# Remodelling a nanobody on the epsilon chain of ATP synthase

Target, ATP synthase epsilon chain from Negativicutes (possibly one domain of it): MATIKLEIVSPDKVVYSADIDMLIVRSTDGELGILPHHAPLVTGLVPHAMRVKMEGTEKLVAVGGGFMEVQPEKISVLASVAELPEDIDADRAP

Starting binder, a nanobody of 113 residues: DVQLVESGGGLVQPGGSLRLSCAASESILGIDIMAWYRQGPGEQRELVAVIFSSGRKGYADSVKGRFTISRDNAKNMVYLLMSNLRPEDTAVYYCNRGYGGPWGQGTQVTVSS

Modelled complex:
Amino acid sequence: MATIKLEIVSPDKVVYSADIDMLIVRSTDGELGILPHHAPLVTGLVPHAMRVKMEGTEKLVAVGGGFMEVQPEKISVLASVAELPEDIDADRAP
Amino acid sequence: DVQLVESGGGLVQPGGSLRLSCAASESILGIDIMAWYRQGPGEQRELVAVIFSSGRKGYADSVKGRFTISRDNAKNMVYLLMSNLRPEDTAVYYCNRGYGGPWGQGTQVTVSS
Repeated sequence: MATIKLEIVSPDKVVYSADIDMLIVRSTDGELGILPHHAPLVTGLVPHAMRVKMEGTEKLVAVGGGFMEVQPEKISVLASVAELPEDIDADRAP
Repeated sequence: DVQLVESGGGLVQPGGSLRLSCAASESILGIDIMAWYRQGPGEQRELVAVIFSSGRKGYADSVKGRFTISRDNAKNMVYLLMSNLRPEDTAVYYCNRGYGGPWGQGTQVTVSS
């Protein structure tokens, strides 16, 4: 029932911003699942597709690496590059 | 738009130190993310260090232990203290807030014997 605010930014824009149920990321130390009220941490992220879960659905956000800070009420991600699935088709389709 | 001006670059020998500065045209107190990037010759711009409004910091593996990012919200400044510099650190260094605003001109750091 609880949610946590997620903000994913790149140098050029806010890539994604929403209240979410859970975030699954791949950090430099392995896979992490972040739920609301998670203990504070900062970690590096490897290139991967982050899994954003909300109300029984899942959205993928591709990141090319970056950093994530978790606080009890907010997750902040700074990505070197980040793409939504629909943006991936536009950027990479021949 | 927040204007960001980088300075403090120069020519330095391997093992040397430099302190880069980033002056902001507006208060950075409300800005959650400030970061340093660099772009070497023929390379893509890469994230080097990040500092969050909480004071927590992150570093790329290539610079961890050698570089320190800091921010001074009262002076609207962000710093990158670089020590034990290596030739592969040669690049133009850019300061950016996590999103929005154009890139500045950067400051050149050259590490050469």

The epsilon chain is a small subunit of the rotary enzyme that makes ATP. Residues are numbered sequentially along each chain, so the nanobody numbers do not follow an antibody scheme. Every structure and every verdict below is computed from a model, and none has been measured.

The site on the target is a mixed surface. Greasy residues F67, L78 and V42 lie on strands, with the charged residues E69 and K74 and the polar S76 among them. To one side, V9, S10, P11, K13 and V14 form a second patch.

In the starting model, the binder's CDR1 supplies I33, which sits against L78, and D32, which pairs with K74 and hydrogen-bonds to S76 but also lies near the like-charged E69. From CDR2, V50 covers F67 and L78, F52 rests on V42, E69 and S76, S54 hydrogen-bonds to E69, and R56 forms a salt bridge with E69. Framework residue L47 adds to the cover on F67 and L78. Over at P11 are the framework residues Y37 and W103 and the CDR3 loop, where Y99 leans on V9, K13 and V14.

Each mutant below is compared with the parent, meaning the best design so far.

## 1. K to F at position 57, Y to M at position 59

Both positions are in CDR2, at the edge of the interface. In the starting design, K57 only grazes the target's V42, and Y59 only grazes F67.

Modeling suggests that, upon these two changes, the binder gains affinity for the target. Both are carried forward into the new parent.

The contacts hardly move: F57 still skims V42 and M59 still skims F67. Swapping a charged lysine for a greasy phenylalanine beside a valine may help, but that is an inference, and the model cannot say which change matters.

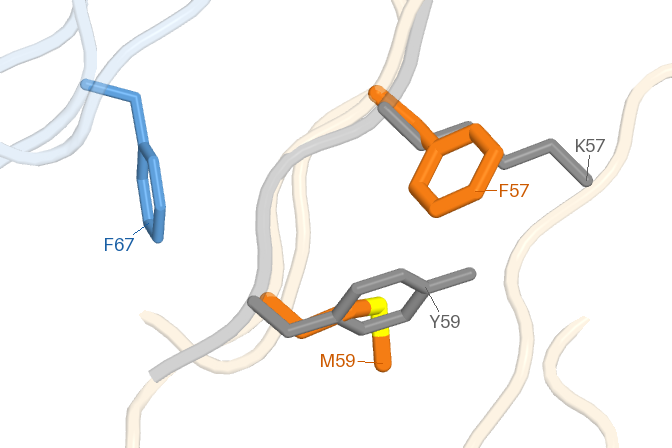
Close-up of K to F at position 57 and Y to M at position 59, with the old side chains in gray, the new ones in orange and the target's F67 in blue. Throughout, dashed lines are the polar contacts of just the one model drawn; some don't hold up in repeat predictions, and the text doesn't count them.

## 2. R to F at position 56

R56, also in CDR2, lies against the target's P40 and V42 and forms a salt bridge with E69. Phenylalanine keeps the bulk but drops the positive charge.

The complex formed by the target and the binder bearing F56 is likely looser than with the parent, which stays as it was.

F56 is well placed in the model, touching P40, L41, V42 and E69. What it cannot do is answer the negative charge of E69, and losing that salt bridge is the probable reason for the weaker prediction.

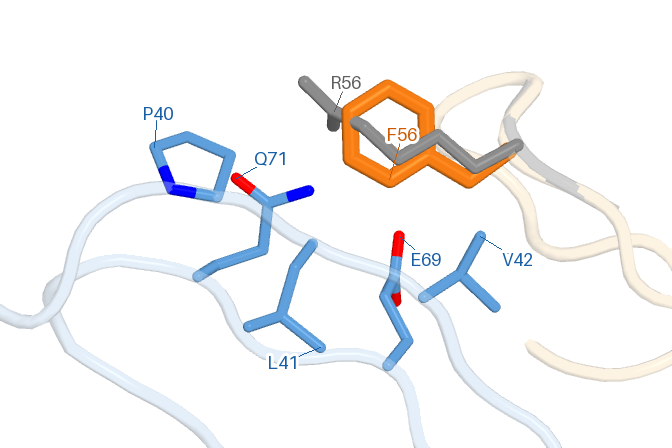
Close-up of R to F at position 56, with the target's P40, L41, V42, E69 and Q71.

## 3. N to I at position 96

N96 opens the CDR3 loop. In the parent it makes no lasting contact with the target. Isoleucine replaces its polar side chain with a greasy, branched one.

Adding I96 to the binder should make binding no different, and the parent is unchanged.

The new side chain does find a partner, resting on the target's P11. Greasy against greasy is reasonable chemistry, yet here the extra contact brings no predicted gain, and the contacts alone don't show why.

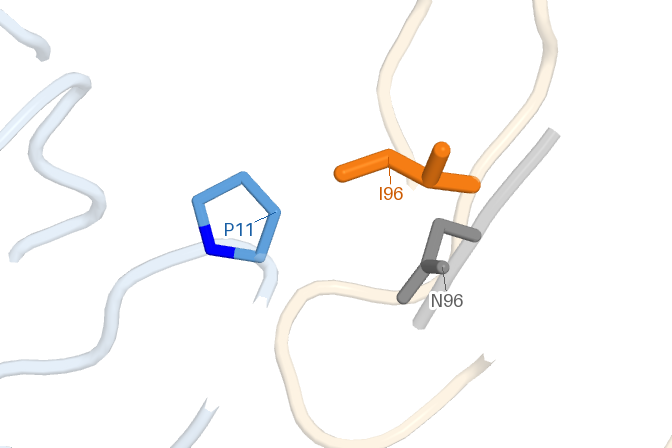
Close-up of N to I at position 96, with the target's P11.

## 4. F to Y at position 52

F52 sits in the middle of CDR2's footprint, against the target's V42, E69 and S76. Tyrosine has the same ring plus a hydroxyl group.

Modeling suggests that, upon this change, the binder loses affinity for the target. The parent keeps F52.

On paper the mutant looks richer. Y52 holds all the old contacts, and its side chain adds hydrogen bonds to the backbone of F67 and S76. One possible explanation is that burying a polar hydroxyl costs more than those bonds repay, though the contacts themselves don't reveal it.

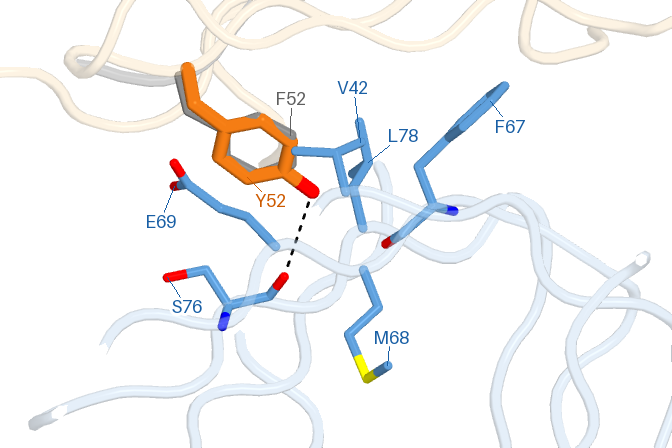
Close-up of F to Y at position 52, with the target's V42, F67, M68, E69, S76 and L78.

## 5. G to E at position 100

G100, in CDR3, meets the target through its backbone, which hydrogen-bonds with the backbone of P11. Glutamate brings a long, negatively charged side chain to a residue that had none.

The complex formed by the target and the binder bearing E100 is likely no different from the parent, which remains in place.

The backbone hydrogen bond with P11 survives, and the glutamate side chain adds no notable contact. Since the interaction here belongs to the backbone, a side chain that leaves it intact may simply matter little.

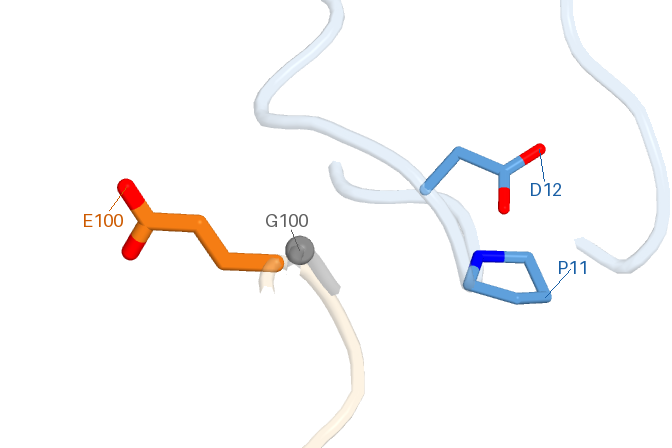
Close-up of G to E at position 100, with the target's P11 and D12.

## 6. V to I at position 50, G to I at position 58

Two CDR2 positions change together. V50 covers the target's F67 and L78, while G58 passes close to V42 and F67 with only slight contact. Both changes add greasy bulk.

Adding this pair to the binder should make binding much weaker. Neither change is kept.

The model doesn't settle on a reliable placement for either isoleucine, so there are no new contacts to interpret. Too much bulk in a close-fitting area is a plausible cause, but this mutant can't tell whether position 50, position 58 or both are responsible.

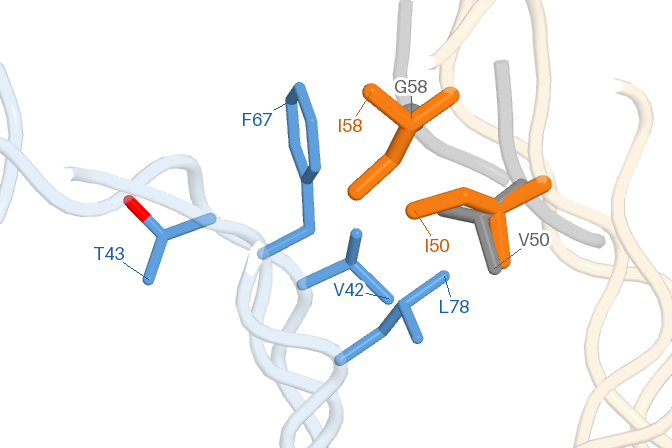
Close-up of V to I at position 50 and G to I at position 58, with the target's V42, T43, F67 and L78.

## 7. G to V at position 58

Here position 58 changes alone. The parent's G58 lightly touches V42 and F67 of the target, and valine puts a compact, branched side chain there.

Modeling suggests that, upon this change, the binder loses affinity for the target. G58 stays.

V58 actually makes fuller contact, sitting against V42, T43 and F67. More contact doesn't mean a better prediction here. The likely reason is size: the surfaces may already be close enough at glycine that a side chain disturbs the fit.

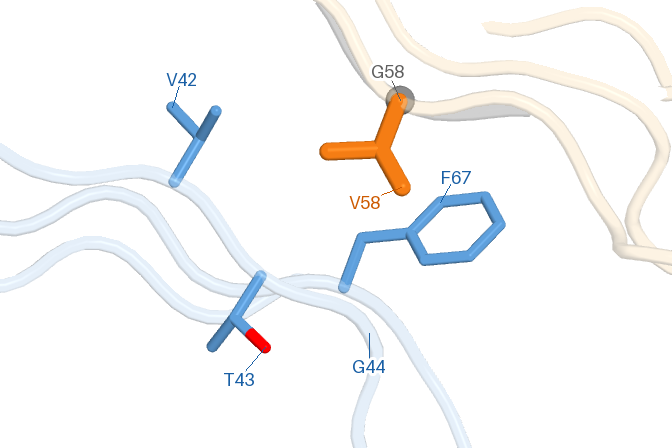
Close-up of G to V at position 58, with the target's V42, T43, G44 and F67.

## 8. Y to F at position 99

Y99, in CDR3, lies across the target's V9, K13 and V14. Phenylalanine keeps the aromatic ring and removes only the hydroxyl.

The complex formed by the target and the binder bearing F99 is likely no different from the parent, so Y99 stays for now.

F99 rests on the same three residues. The hydroxyl made no listed hydrogen bond to the target, which fits with its removal having no predicted effect.

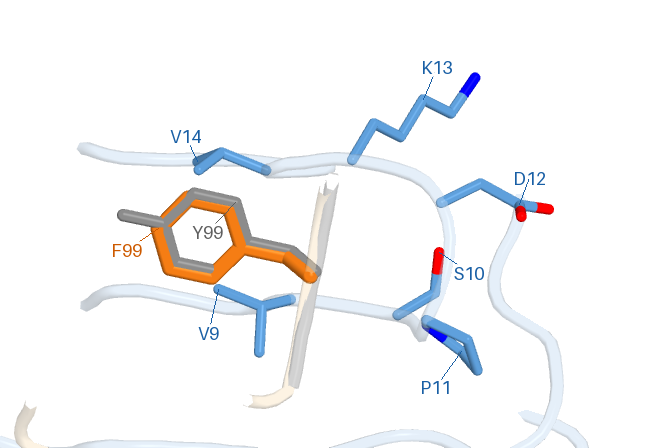
Close-up of Y to F at position 99, with the target's V9, S10, P11, D12, K13 and V14.

## 9. D to Y at position 32, G to F at position 100

This mutant joins a CDR1 change to a CDR3 change. D32 forms a salt bridge with the target's K74 and a hydrogen bond to S76, despite sitting near E69. G100 offers its backbone hydrogen bond to P11.

Adding both changes to the binder should make binding weaker. The parent is unchanged.

Y32 still lies on K74, but the salt bridge and the hydrogen bond to S76 are gone. F100 merely brushes P11, without the backbone bond. Either loss could explain the result, and the pair can't be separated.

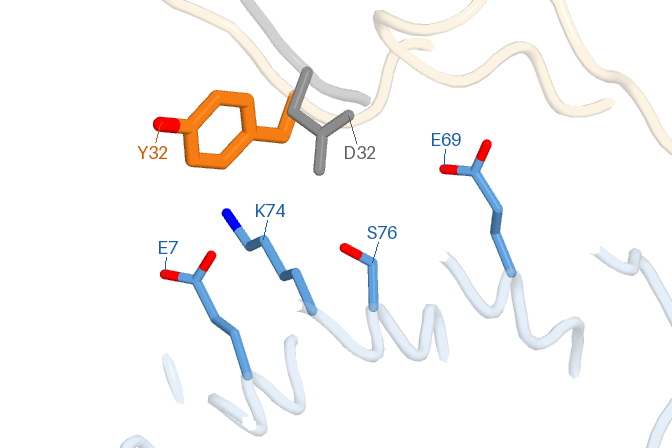
Close-up of D to Y at position 32, with the target's E7, E69, K74 and S76.

## 10. S to R at position 54, M to Y at position 59

S54, in CDR2, hydrogen-bonds to the target's E69. M59, carried in the parent since the first mutant, grazes F67. This mutant puts a large, positive arginine at 54 and restores the original tyrosine at 59.

Modeling suggests that, upon these changes, the binder loses a great deal of affinity for the target. Neither is kept.

R54 misses E69 and only skims Q71, while Y59 touches F67 as lightly as M59 did. R56 also loses its salt bridge with E69, and D32 no longer sits near that residue. The weakened hold on E69 is a likely factor, though two changes came together.

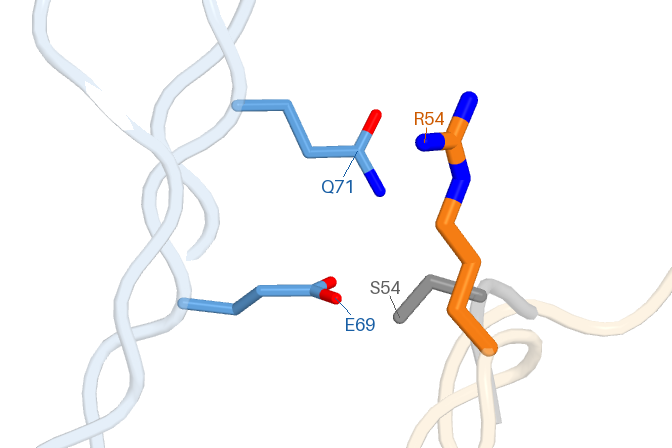
Close-up of S to R at position 54, with the target's E69 and Q71.

## 11. S to I at position 54

Now position 54 changes alone. The parent's S54 hydrogen-bonds to E69, and isoleucine is larger and purely greasy.

The complex formed by the target and the binder bearing I54 is likely much looser than with the parent, which keeps its serine.

The model gives no trustworthy position for I54. Even so, an isoleucine side chain cannot form a hydrogen bond, so the link that S54 made to E69 cannot be replaced, and that probably contributes.

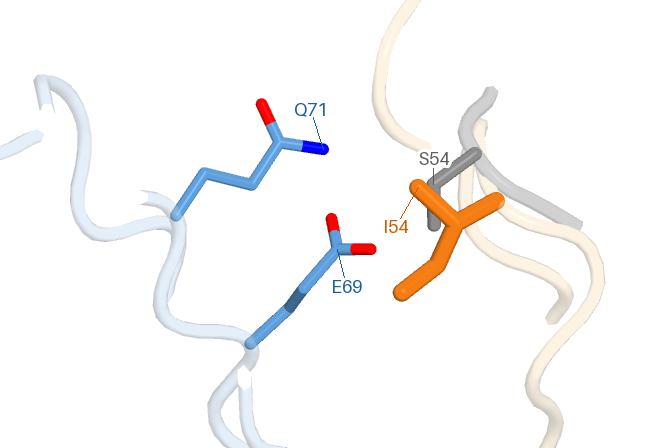
Close-up of S to I at position 54, with the target's E69 and Q71.

## 12. V to I at position 50

This change appeared earlier alongside one at position 58, and here it stands alone. V50 covers the target's F67 and L78. Isoleucine is one carbon larger and just as greasy.

Adding I50 to the binder should make binding much weaker, so V50 stays.

This time the model places the side chain clearly, against the same F67 and L78. The contacts therefore don't explain the drop. A tight fit with no room for the extra carbon is a reasonable guess.

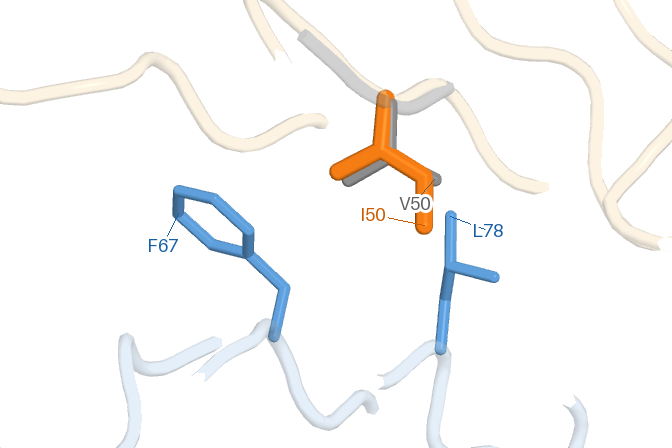
Close-up of V to I at position 50, with the target's F67 and L78.

## 13. F to R at position 52

F52 rests on the target's V42, E69 and S76. Arginine is long and positively charged, which might seem suited to E69.

Modeling suggests that, upon this change, the binder loses much of its affinity for the target. F52 remains.

R52 has no dependable placement, so no contact with E69 can be claimed. The parent already has R56 paired with that glutamate, and a charged side chain is probably a poor replacement for an aromatic ring in this central spot.

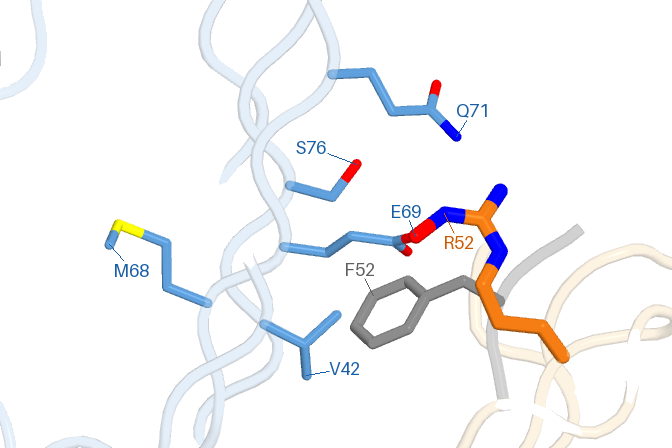
Close-up of F to R at position 52, with the target's V42, M68, E69, Q71 and S76.

## 14. Y to G at position 99

Y99 still lies over the target's V9, K13 and V14. Glycine removes the side chain altogether.

The complex formed by the target and the binder bearing G99 is likely tighter than with the parent. G99 is carried forward, joining F57 and M59.

The side-chain contacts disappear, and a hydrogen bond between the backbones of G99 and the target's S10 takes their place. Removing the bulky ring may let the loop make that bond. One small drawback is that D32 now also lies near E7, another negative charge.

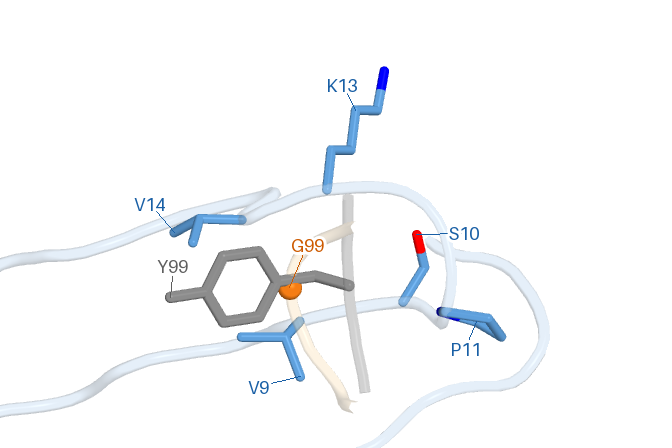
Close-up of Y to G at position 99, with the target's V9, S10, P11, K13 and V14.

## 15. G to L at position 100

With G99 in place, the neighboring glycine changes. G100 still shares its backbone hydrogen bond with P11, and leucine adds a greasy side chain.

Adding L100 to the binder should make binding weaker. G100 stays.

L100 only skims P11, D12 and K13, and its own backbone bond is lost. Its neighbors partly compensate, G99 bonding to the backbone of V14 and G101 to that of P11. The leucine's bulk may have shifted the loop into this less favorable arrangement.

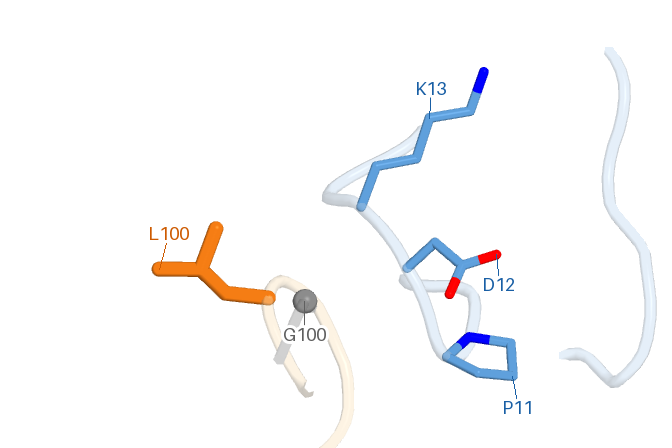
Close-up of G to L at position 100, with the target's P11, D12 and K13.

## 16. N to L at position 96

In the current parent, N96 does reach the target, resting against P11. Leucine offers a greasy side chain of similar size.

Modeling suggests that, upon this change, the binder retains its affinity for the target. The parent keeps N96.

L96 sits on P11 just as asparagine did, and D32 is no longer close to E7. Neither the greasier contact nor the relief of that like-charge approach brings a predicted gain, and the contacts give no clear reason.

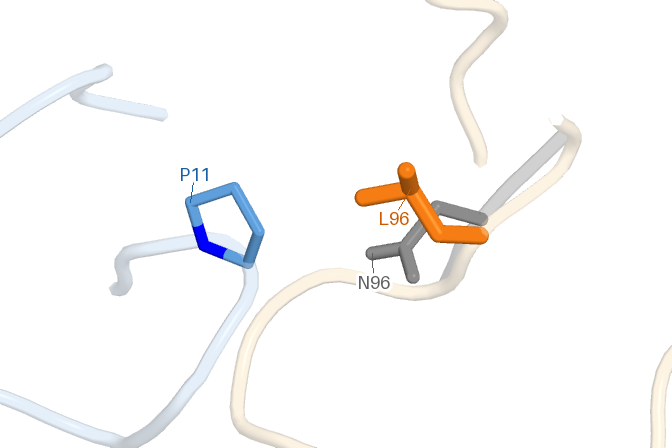
Close-up of N to L at position 96, with the target's P11.

## 17. N to I at position 96

Isoleucine was tried here before, when position 99 was still tyrosine. Now the parent has G99, and N96 already touches P11.

The complex formed by the target and the binder bearing I96 is likely tighter than with the parent. I96 is carried forward, alongside F57, M59 and G99.

The listed contact is still just P11. A greasy side chain suits a proline, but leucine has that quality too, so greasiness alone can't be the answer. Isoleucine's different shape may matter; the contacts don't settle it.

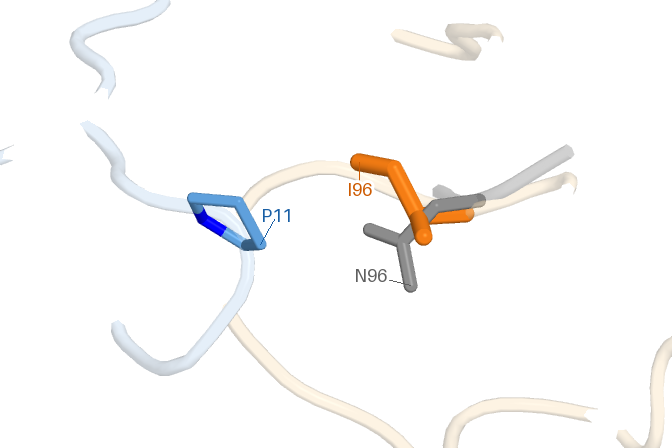
Close-up of N to I at position 96, with the target's P11.

## 18. G to E at position 58

G58 still passes near the target's V42 and F67 with slight contact. Glutamate is both bulky and negatively charged.

Adding E58 to the binder should make binding weaker, and the parent stays as it was.

E58 lies against F67. As with valine at this position, the added contact comes with a poorer prediction, which again points to size as the likely problem. A charged group beside a greasy phenylalanine may add to it.

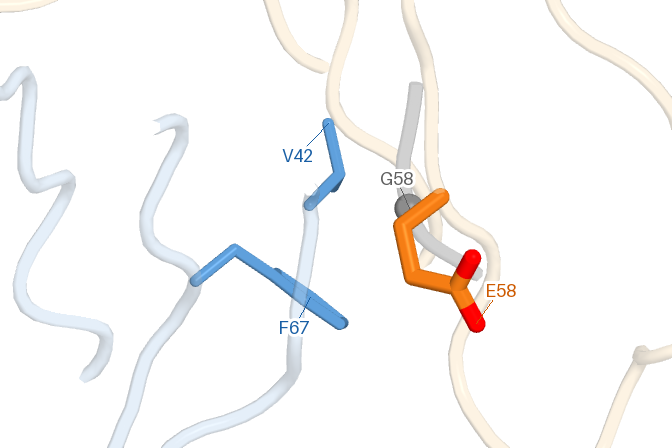
Close-up of G to E at position 58, with the target's V42 and F67.

## The best design

The best design is therefore the one from mutant 17, with F57, M59, I96 and G99. It is predicted to bind far more tightly than the starting nanobody.

Final binder: DVQLVESGGGLVQPGGSLRLSCAASESILGIDIMAWYRQGPGEQRELVAVIFSSGRFGMADSVKGRFTISRDNAKNMVYLLMSNLRPEDTAVYYCIRGGGGPWGQGTQVTVSS

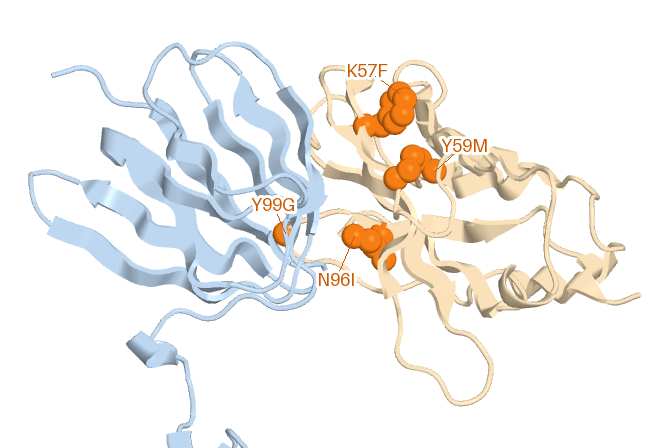
The whole final complex, with the target in pale blue, the binder in pale orange and the side chains that differ from the start as orange spheres.

## What this target wants from a binder

For the greasy strand surface around F67, L78 and V42, the predictions favor a close, well-shaped cover. Valine suits position 50, where even isoleucine is expected to cost a lot. Position 52 calls for phenylalanine: tyrosine is predicted to be worse and arginine much worse. I33 and L47 also cover this area, but neither was varied.

E69 wants a polar or positive partner. R56 supplies a salt bridge that phenylalanine cannot, and S54 a hydrogen bond that isoleucine cannot. Arginine at 54 also fares badly, though it was tested only with a second change. D32 pairs with K74 and S76, and keeping it seems prudent, but its one replacement also came with another change.

Around S10 and P11, the predictions favor a slim loop that bonds through its backbone. Glycine at 99 is preferred over tyrosine, which models about the same as phenylalanine. At position 100, glycine is the safe choice: glutamate was tolerated before G99 arrived, while leucine was unfavorable after it. Isoleucine at 96 is expected to help only once G99 is present, and leucine doesn't match it. F57 and M59 help as a pair, with their separate shares unknown.

The main thing to avoid is filling space for its own sake. At position 58, valine and glutamate both gain contact and both are predicted to bind less well than glycine. On this target, fit appears to count for more than the amount of surface touched.